# Side-chain edits in an antibody Fv directed at a Flavobacteriales acid protease

The site on this Flavobacteriales acid protease poses a problem of mixed chemistry. Its strands and helices carry aliphatic and aromatic side chains, interspersed with lysines and adjoined by loops of small and polar residues. A binder has to cover nonpolar surface while compensating the polar groups that it takes out of water.

The target sequence, which may be one domain of the protein, is: MSLSIYEQDPFIIKCSILKTKHLTCKISINGVEGLFLVDSGASNSCIEIESEKKFKLDKYKKSYSASGAAKEKFDVLKSKKVEISHEKIVVEKLNFLLIDMKPINTAINESESIIVDGILGADFLVKKKVVLDYKKLTMTF

The starting Fv is: VH: EVQLVESGGGLVQPGGSLRLSCAASGFTIFNFGIHWVRQAPGKGLEWVASIYELQGMKYYADSVKGRFTISADTSKNTAYLQMNSLRAEDTAVYYCAREDLLSFAYWGQGTLVTVSS VL: DIQMTQSPSSLSASVGDRVTITCRASQRVDDDDLLAWYQQKPGKAPKLLIYSDDTLHSGVPSRFSGSRSGTDFTLTISSLQPEDFATYYCQQYDVVPQFTFGQGTKVEIK

Structure prediction before any mutation:
């Protein structure tokens, strides 16, 4: 049997950069490809709540109270563990918050038709010890 | 150099209100989670509230929901904690902290809030 | 909700002693929970020592280390120094932003 996966070559994912200078990458959630904002300043990874069926998400029944940017209150749901993969290789399993991504998509995409499906946040970046390279536009782990 | 400076603490009567400020320098608060953590005299640390401006999300501890409001003014690079309906148990030093990698690497000096008749 | 219980609540030790502080989570959530340790001296803000269970924060002396076994998290000071007199807190992150602190462990140097 092979050595621990921690001793293999680093995994490299190519990213794109938005005009707002945010990185994006394509990853698959339960085998379904999506576009994700990579954000080390976000604690939680998130997925658009209206994409629950698209990504085949299961969720916990417990909800969490949150306030949106317009001061409206809403409940935040947490997904059960989902598989994150790239090029059909599972790289991690993670829980996602289910949120309304429309305000974020409006804020980051004023001149393009690009829609991100979610955020890969600090929870993923810390867990996988990700290195973000803004010159090469890569995410390595 | 990353710095956080709290201000606005003081003595207030029960039922009163107070607004705390957390002035940030060396980074842009839009890009980071900003948190309030409090410590009652002689007691441990208690997380109070968080704001994530990029995501447009705010979170509150159960003990303060409905009474406290966290906010930010990106143009002033400052976060705020509006505290209403204050109670004696809200007496504490209030710290502002910046989250890095799911932990609080940067803290302000704290500002004391005393709720007393 | 997850509660974090530290033990002991306080301890006294001599310079040079090996000191161990334990933090126990009331439950384990998906093996993804991560723990941080903080040092706080009287009148000062907490200082981050360890994050992500066992990673030393920049500038923290190597005598500090963290480890995990199941729901038990341990902070070890391999050789206690006079400047290590402080209260130590563990802090757990949950997926929904909830940051839960242990009640603290006061370390007194004799």
């Amino acid at each position: 049997m092979s050595l621990s996966i921690y001793e293999q070559d680093p995994f490299i994912i190519k990213c794109s950069i938005l005009k707002t200078k945010h990185l994006t990458c394509k990853i698959s959630i339960n085998g379904v490809e999506g576009l994700f904002l990579v954000d080390s300043g976000a604690s939680n990874s998130c997925i658009e709540i209206e994409s629950e069926k698209k990504f085949k998400l299961d969720k916990y029944k417990k909800s969490y109270s949150a306030s949106g940017a317009a001061k409206e209150k809403f409940d935040v749901l947490k997904s059960k563990k989902v598989e994150i993969s790239h090029e059909k290789i599972v790289v991690e399993k993670l829980n996602f918050l289910l949120i309304d991504m429309k305000p974020i998509n409006t804020a980051i995409n004023e001149s393009e038709s690009i829609i991100v499906d979610g955020i890969l946040g600090a929870d993923f970046l810390v867990k996988k010890k990700v290195v973000l390279d803004y010159k090469k536009l890569t995410m390595t782990f | 150099e990353v710095q956080l400076v709290e201000s606005g603490g003081g003595l207030v009567q029960p039922g009163g209100s107070l607004r705390l400020s957390c002035a940030a320098s060396g980074f842009t608060i839009f890009n980071f989670g900003i948190h309030w953590v409090r410590q009652a005299p002689g007691k441990g640390l208690e997380w109070v509230a968080s704001i994530y401006e990029l995501q447009g999300m705010k979170y509150y501890a159960d003990s303060v929901k409905g009474r406290f409001t966290i906010s930010a003014d990106t143009s002033k690079n400052t976060a705020y904690l509006q505290m209403n309906s204050l109670r004696a148990e809200d007496t504490a030093v209030y710290y502002c902290a910046r989250e890095d990698l799911l932990s609080f690497a940067y803290w302000g000096q704290g500002t004391l809030v005393t709720v007393s008749s | 909700d997850i509660q974090m219980t530290q033990s002991p609540s306080s301890l006294s030790a001599s310079v040079g002693d090996r000191v161990t502080i334990t933090c126990r989570a009331s439950q384990r959530v998906d093996d993804d929970d991560l723990l941080a340790w903080y040092q706080q001296k009287p009148g000062k803000a907490p200082k981050l020592l360890i994050y992500s269970d066992d990673t030393l924060h920049s500038g923290v002396p190597s005598r500090f280390s963290g480890s995990r076994s199941g729901t038990d998290f341990t902070l070890t000071i391999s050789s206690l120094q006079p400047e290590d007199f402080a209260t130590y807190y563990c802090q757990q992150y949950d997926v929904v932003p909830q940051f839960t602190f242990g009640q603290g462990t006061k370390v007194e140097i004799k």

Nothing here is measured at the bench: all structures and all effects on binding are computed predictions. Numbering runs sequentially along each chain and follows no antibody scheme. Binder residues are labelled VH or VL, and unlabelled residues belong to the target. Each mutant is made from, and compared with, the best design so far, called the incumbent.

(1) VH Leu54Gln lowers predicted affinity relative to the starting design. The leucine, in CDR-H2, only grazes His22, Leu37, Asp39 and Ile104. A polar amide may suit this partly nonpolar patch less well, but the mutant cannot be placed reliably on the target, so its contacts are unknown.

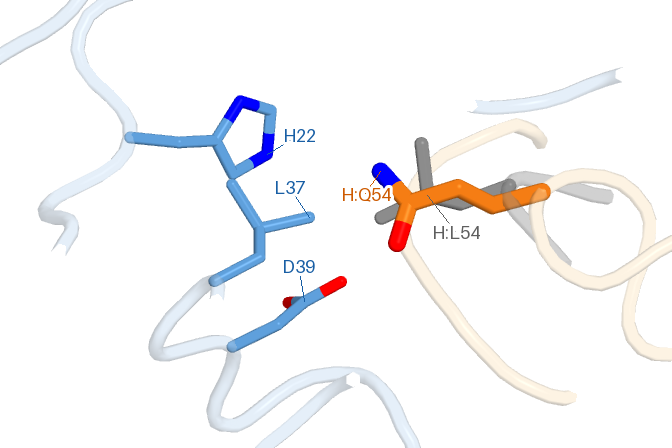
VH Leu54Gln is shown with target His22, Leu37 and Asp39, with the old side chain in gray, the new one in orange and target residues in blue. Dashes in these pictures mark polar contacts in a single prediction; the text follows the consensus of the predictions, so the two can differ.

(2) VH Phe32Leu + VH Met57Tyr is a far poorer predicted binder. In the incumbent, VH Phe32 of CDR-H1 brushes Gly41, and VH Met57 of CDR-H2 lies against Phe74, Val76 and Ile99. A rigid tyrosine ring might fit that hydrophobic cluster less well than a flexible methionine. However, the mutant yields no dependable structure, and neither edit is tried alone.

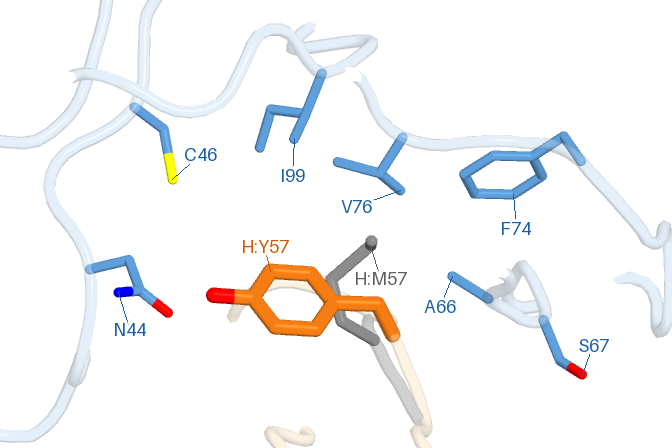
VH Met57Tyr is shown with target residues including Phe74, Val76 and Ile99.

(3) With VH Leu54Phe, predicted affinity rises. Where leucine makes only glancing contact, the phenyl ring rests against His22 and Leu37. The neighbouring VH Gln55 exchanges its contact with Ile119 for a hydrogen bond to Asp39. Taken with the glutamine mutant, this suggests that the position favors a nonpolar side chain large enough to reach the patch. This mutant becomes the incumbent.

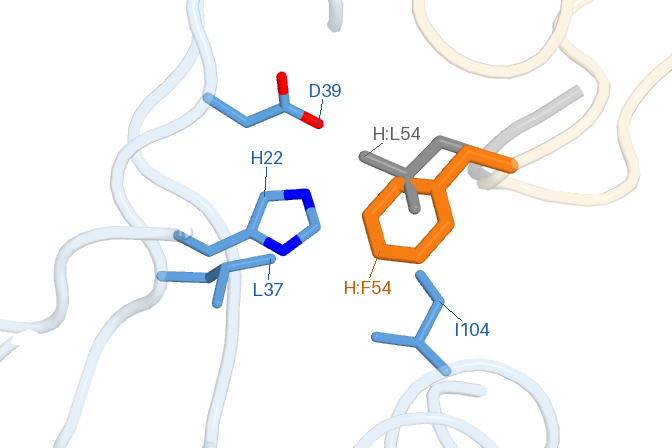
VH Leu54Phe is shown with target His22, Leu37, Asp39 and Ile104.

(4) VH Lys58Ala makes the modelled interaction much stronger. This CDR-H2 residue gives up its packing against Ser67 but keeps its main-chain hydrogen bond to the Ser67 backbone. Around it, VH Met57 gains contact with Ile99 and VH Tyr59 with Leu97, while VH Gln55 leaves Asp39 and Ala42 for Ile119. Removing a long, positive side chain beside a lysine-rich stretch of the target may let the loop settle closer. The edit is carried forward with VH Leu54Phe.

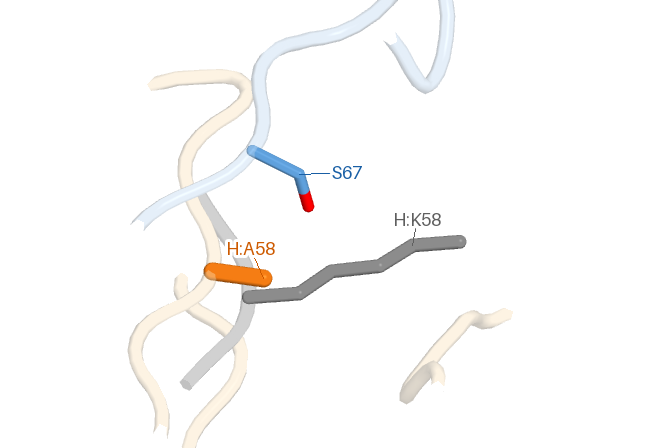
VH Lys58Ala is shown with target Ser67.

(5) Predicted affinity falls with VH Tyr59Trp + VH Leu101Ile. The CDR-H2 tyrosine touches Ala66 and Leu97, whereas tryptophan spreads over Tyr64, Ser65, Ala66 and Val76. In CDR-H3, isoleucine meets Val126 as leucine does. Although new contacts appear elsewhere, the backbone hydrogen bonds from VH Gly56 to Ala69 and from VH Tyr60 to Ser65 are lost. The larger ring may disturb this pairing, but the effects of the edits cannot be separated.

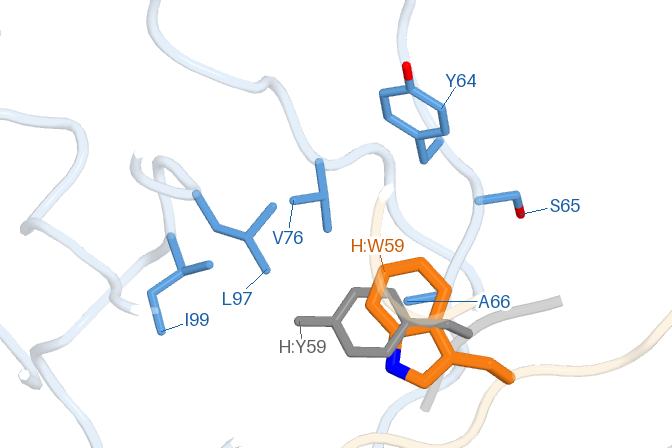
VH Tyr59Trp is shown with target Tyr64, Ser65, Ala66, Val76, Leu97 and Ile99.

(6) VL Pro97Ala is expected to hurt binding severely. The proline, in CDR-L3, sits against Tyr64 and Leu97 of the target, while alanine merely skims Asn44. The losses extend to the other chain: VH Met57 leaves Ile99, VH Tyr59 leaves Leu97, and VH Tyr60 no longer pairs with the Ser65 backbone. Proline probably supplies both nonpolar surface and a constrained loop shape that supports these contacts.

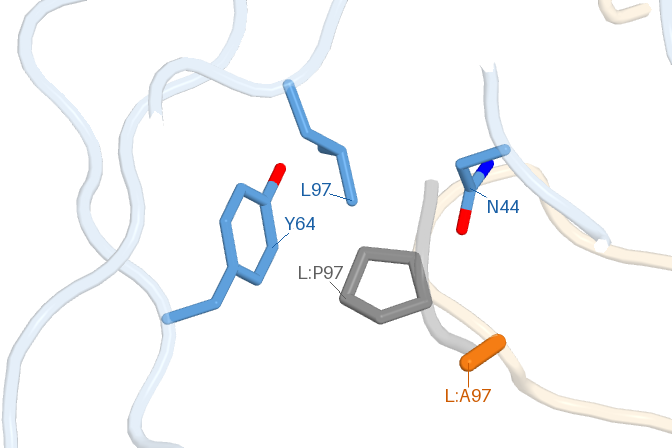
VL Pro97Ala is shown with target Asn44, Tyr64 and Leu97.

(7) For VL Asp94Gln, predicted affinity is lower. Neither residue at this CDR-L3 position holds a lasting contact with the target, so direct contacts do not explain the result. Among shifts elsewhere, VH Tyr59 loses Leu97 and VH Tyr60 loses its backbone bond to Ser65. The cost may come from altered loop shape, or from removing a negative charge near a lysine-rich surface.

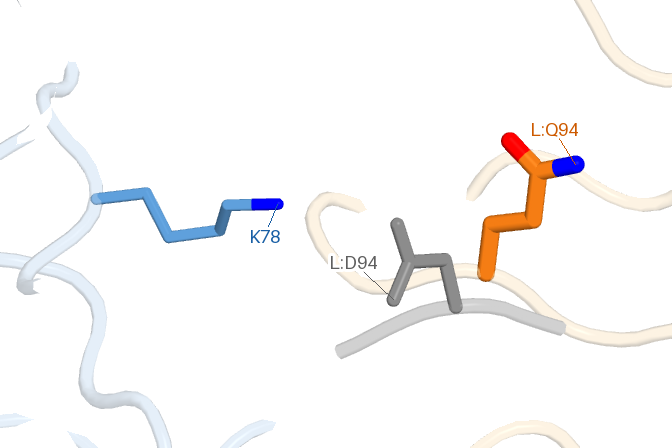
VL Asp94Gln is shown with target Lys78.

(8) VH Gln55Leu leaves the modelled interaction far weaker. The CDR-H2 glutamine lies against Ile119, but leucine contacts Ala42 instead, and the nearby VH contacts with Ile99, Leu97 and the Ser65 backbone disappear. Leucine branches closer to the main chain and has no side-chain hydrogen bonding, so the reach or polarity of glutamine may matter even beside a hydrophobic partner.

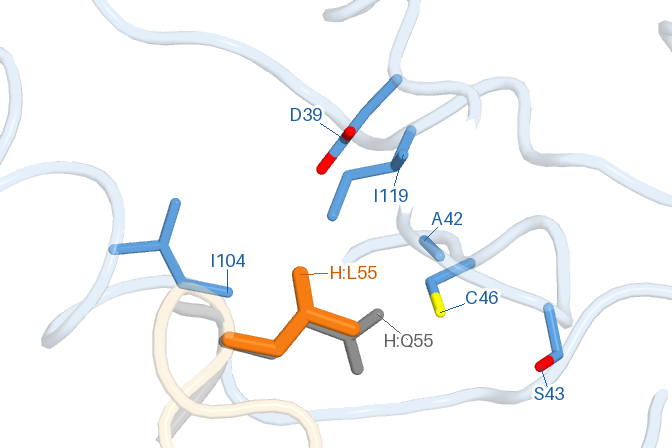
VH Gln55Leu is shown with target residues including Asp39, Ala42, Ile104 and Ile119.

(9) VL Ser52Ala is a poorer predicted binder than the incumbent. Serine and alanine at this CDR-L2 position both make only marginal contact with Val126, which offers no explanation. The hydroxyl may act indirectly, since the mutant rearranges elsewhere, gaining VH contacts with Asp39 and Asp123 and losing those with Ile119, Ile99 and the Ser65 backbone.

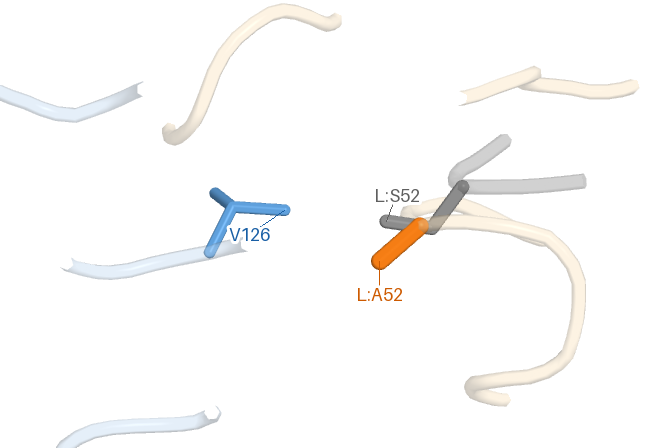
VL Ser52Ala is shown with target Val126.

(10) With VH Tyr59Gly, predicted affinity falls steeply. The ring that covers Ala66 and Leu97 is gone, and glycine makes no persistent contact. VH Met57 also loses Phe74 and Ile99, and VH Gly56 its backbone bond to Ala69. Lost packing and a more flexible main chain are both likely causes. Tyrosine may be near the preferred size here, although the tryptophan comparison is clouded by a second edit.

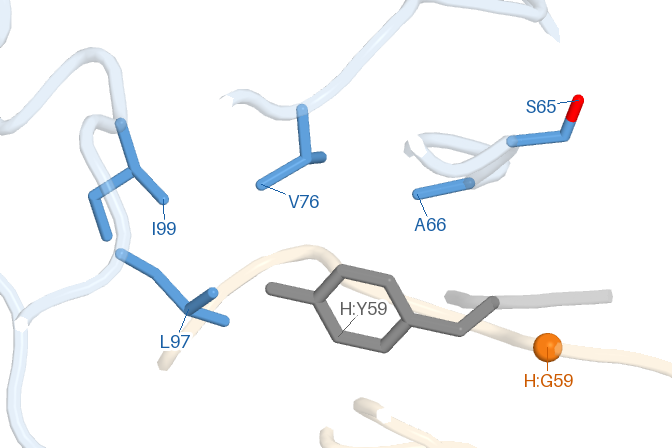
VH Tyr59Gly is shown with target Ser65, Ala66, Val76, Leu97 and Ile99.

(11) VL Ser52Gly is expected to hurt binding. Like serine, glycine scarcely reaches Val126. A salt bridge forms between VL Asp54 and Lys129, but VH contacts with Ile99, Leu97 and the Ser65 backbone are lost. That alanine and glycine both fall short suggests a role for the serine hydroxyl, though the local contacts do not reveal one.

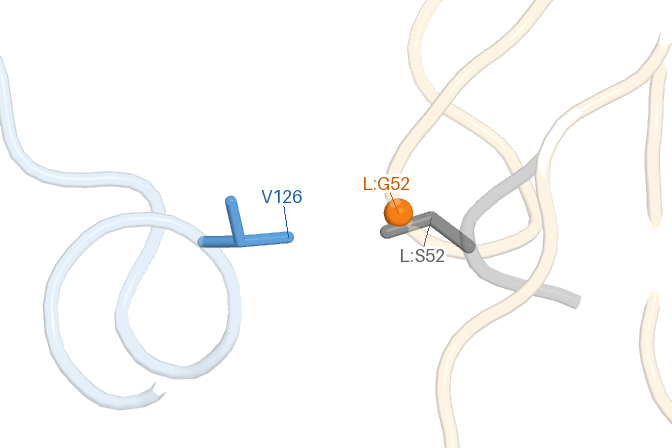
VL Ser52Gly is shown with target Val126.

(12) The modelled interaction gets much weaker with VL Tyr93His. The CDR-L3 tyrosine hydrogen-bonds to Asn44, whereas histidine only brushes Ser43 and Asn44. Histidine can form hydrogen bonds too, but it is probably too short to span this gap. VH Tyr60 also loses its contact with Ala66 and its hydrogen bond to Ser67, and VH Met57 leaves Ile99.

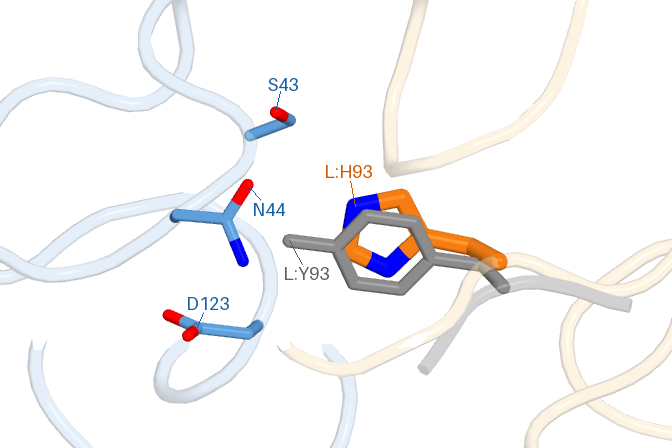
VL Tyr93His is shown with target Ser43, Asn44 and Asp123.

(13) VH Gly33Thr + VL Asp31His is a better predicted binder. In CDR-H1, threonine hydrogen-bonds to the backbone of Gly41, which the glycine hardly touches. VH Tyr52 shifts from Ser43 to lie against Asp39 and Gly41, hydrogen-bonding to Asp39. In CDR-L1, the aspartate's salt bridges to Lys81 and Lys127 give way to faint histidine contacts with Leu94, Asn95 and Lys127. The gains around Gly41 may outweigh the loss of salt bridges, which often contribute little when exposed to water, but neither edit can be credited alone. Both pass into the new incumbent.

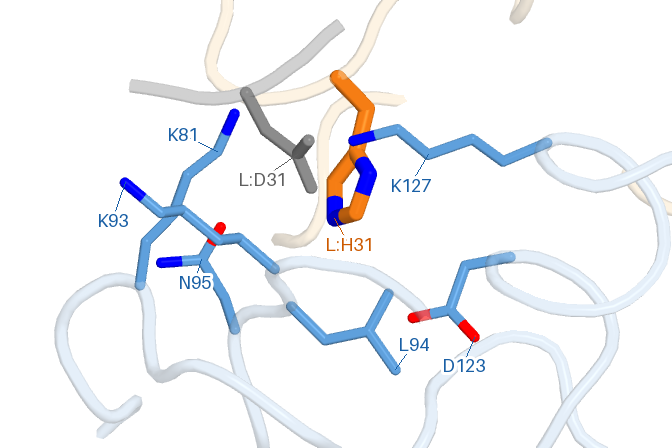
VL Asp31His is shown with target residues including Lys81, Leu94, Asn95 and Lys127.

(14) For VH Tyr52Gln + VH Phe54Leu, predicted affinity is far lower. In CDR-H2, glutamine hydrogen-bonds to Ser43, replacing a tyrosine that bonds to Asp39 and covers Asp39, Gly41 and Ala42. Leucine only grazes His22, Leu37, Asp39 and Ile104, against which phenylalanine is well seated. Mutant 3 suggests that the return to leucine explains part of the decline, while the share of the glutamine edit is unknown. The incumbent stands.

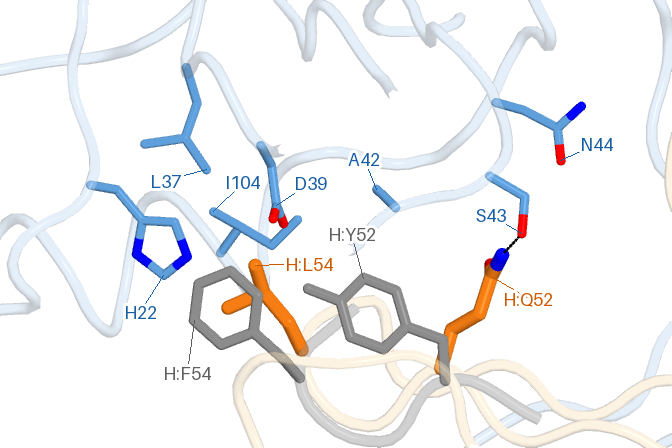
VH Tyr52Gln + VH Phe54Leu is shown with target residues including His22, Leu37, Asp39, Ala42, Ser43 and Ile104.

The best design overall is mutant 13, which carries VH Gly33Thr + VH Leu54Phe + VH Lys58Ala + VL Asp31His. Its predicted affinity is far higher than that of the starting Fv, and its interface is modelled with confidence.

Its sequence is: VH: EVQLVESGGGLVQPGGSLRLSCAASGFTIFNFTIHWVRQAPGKGLEWVASIYEFQGMAYYADSVKGRFTISADTSKNTAYLQMNSLRAEDTAVYYCAREDLLSFAYWGQGTLVTVSS VL: DIQMTQSPSSLSASVGDRVTITCRASQRVDHDDLLAWYQQKPGKAPKLLIYSDDTLHSGVPSRFSGSRSGTDFTLTISSLQPEDFATYYCQQYDVVPQFTFGQGTKVEIK

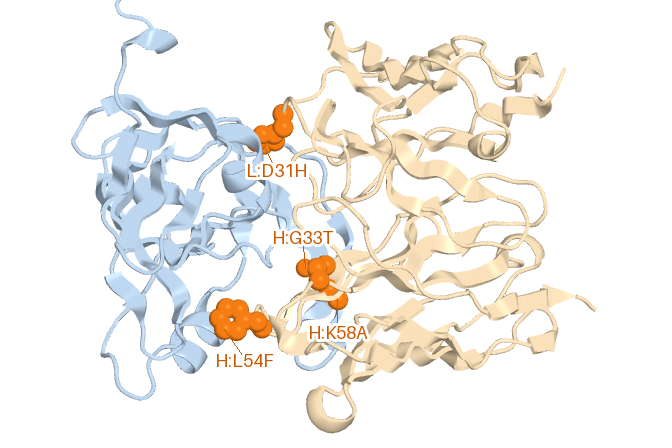
The whole final complex is shown with the target in pale blue, the binder in pale orange and the side chains that differ from the start as orange spheres.

Against this target, the predictions favor an interface built on CDR-H2 and the adjoining framework, where the backbones of VH Gly56, VH Ala58 and VH Tyr60 pair with those of Ala69, Ser67 and Ser65. Along this stretch they prefer a small alanine to lysine at VH 58, flanked by flexible, nonpolar VH Met57 on Phe74 and Ile99 and aromatic VH Tyr59 on Ala66, Val76 and Leu97. They also favor a phenyl ring at VH 54 for His22 and Leu37, and glutamine over leucine at VH 55.

The target's polar loop is best met by hydrogen-bonding side chains that reach it: VH Tyr52 to Asp39, VH Thr33 to Gly41 and VL Tyr93 to Asn44, although the first two are tested only in paired edits. VL Pro97 supplies a rigid nonpolar contact with Tyr64 and Leu97. In CDR-H3, VH Glu99 bonds to Ser43, and VH Leu101 and VH Leu102 cover Ala122 and Val126, but no mutant isolates their contributions. The predictions argue against removing the ring of VH Tyr59 or VL Pro97, shortening VL Tyr93, placing a polar amide at VH 54, and treating VL Ser52 or VL Asp94 as free to change because they make little direct contact.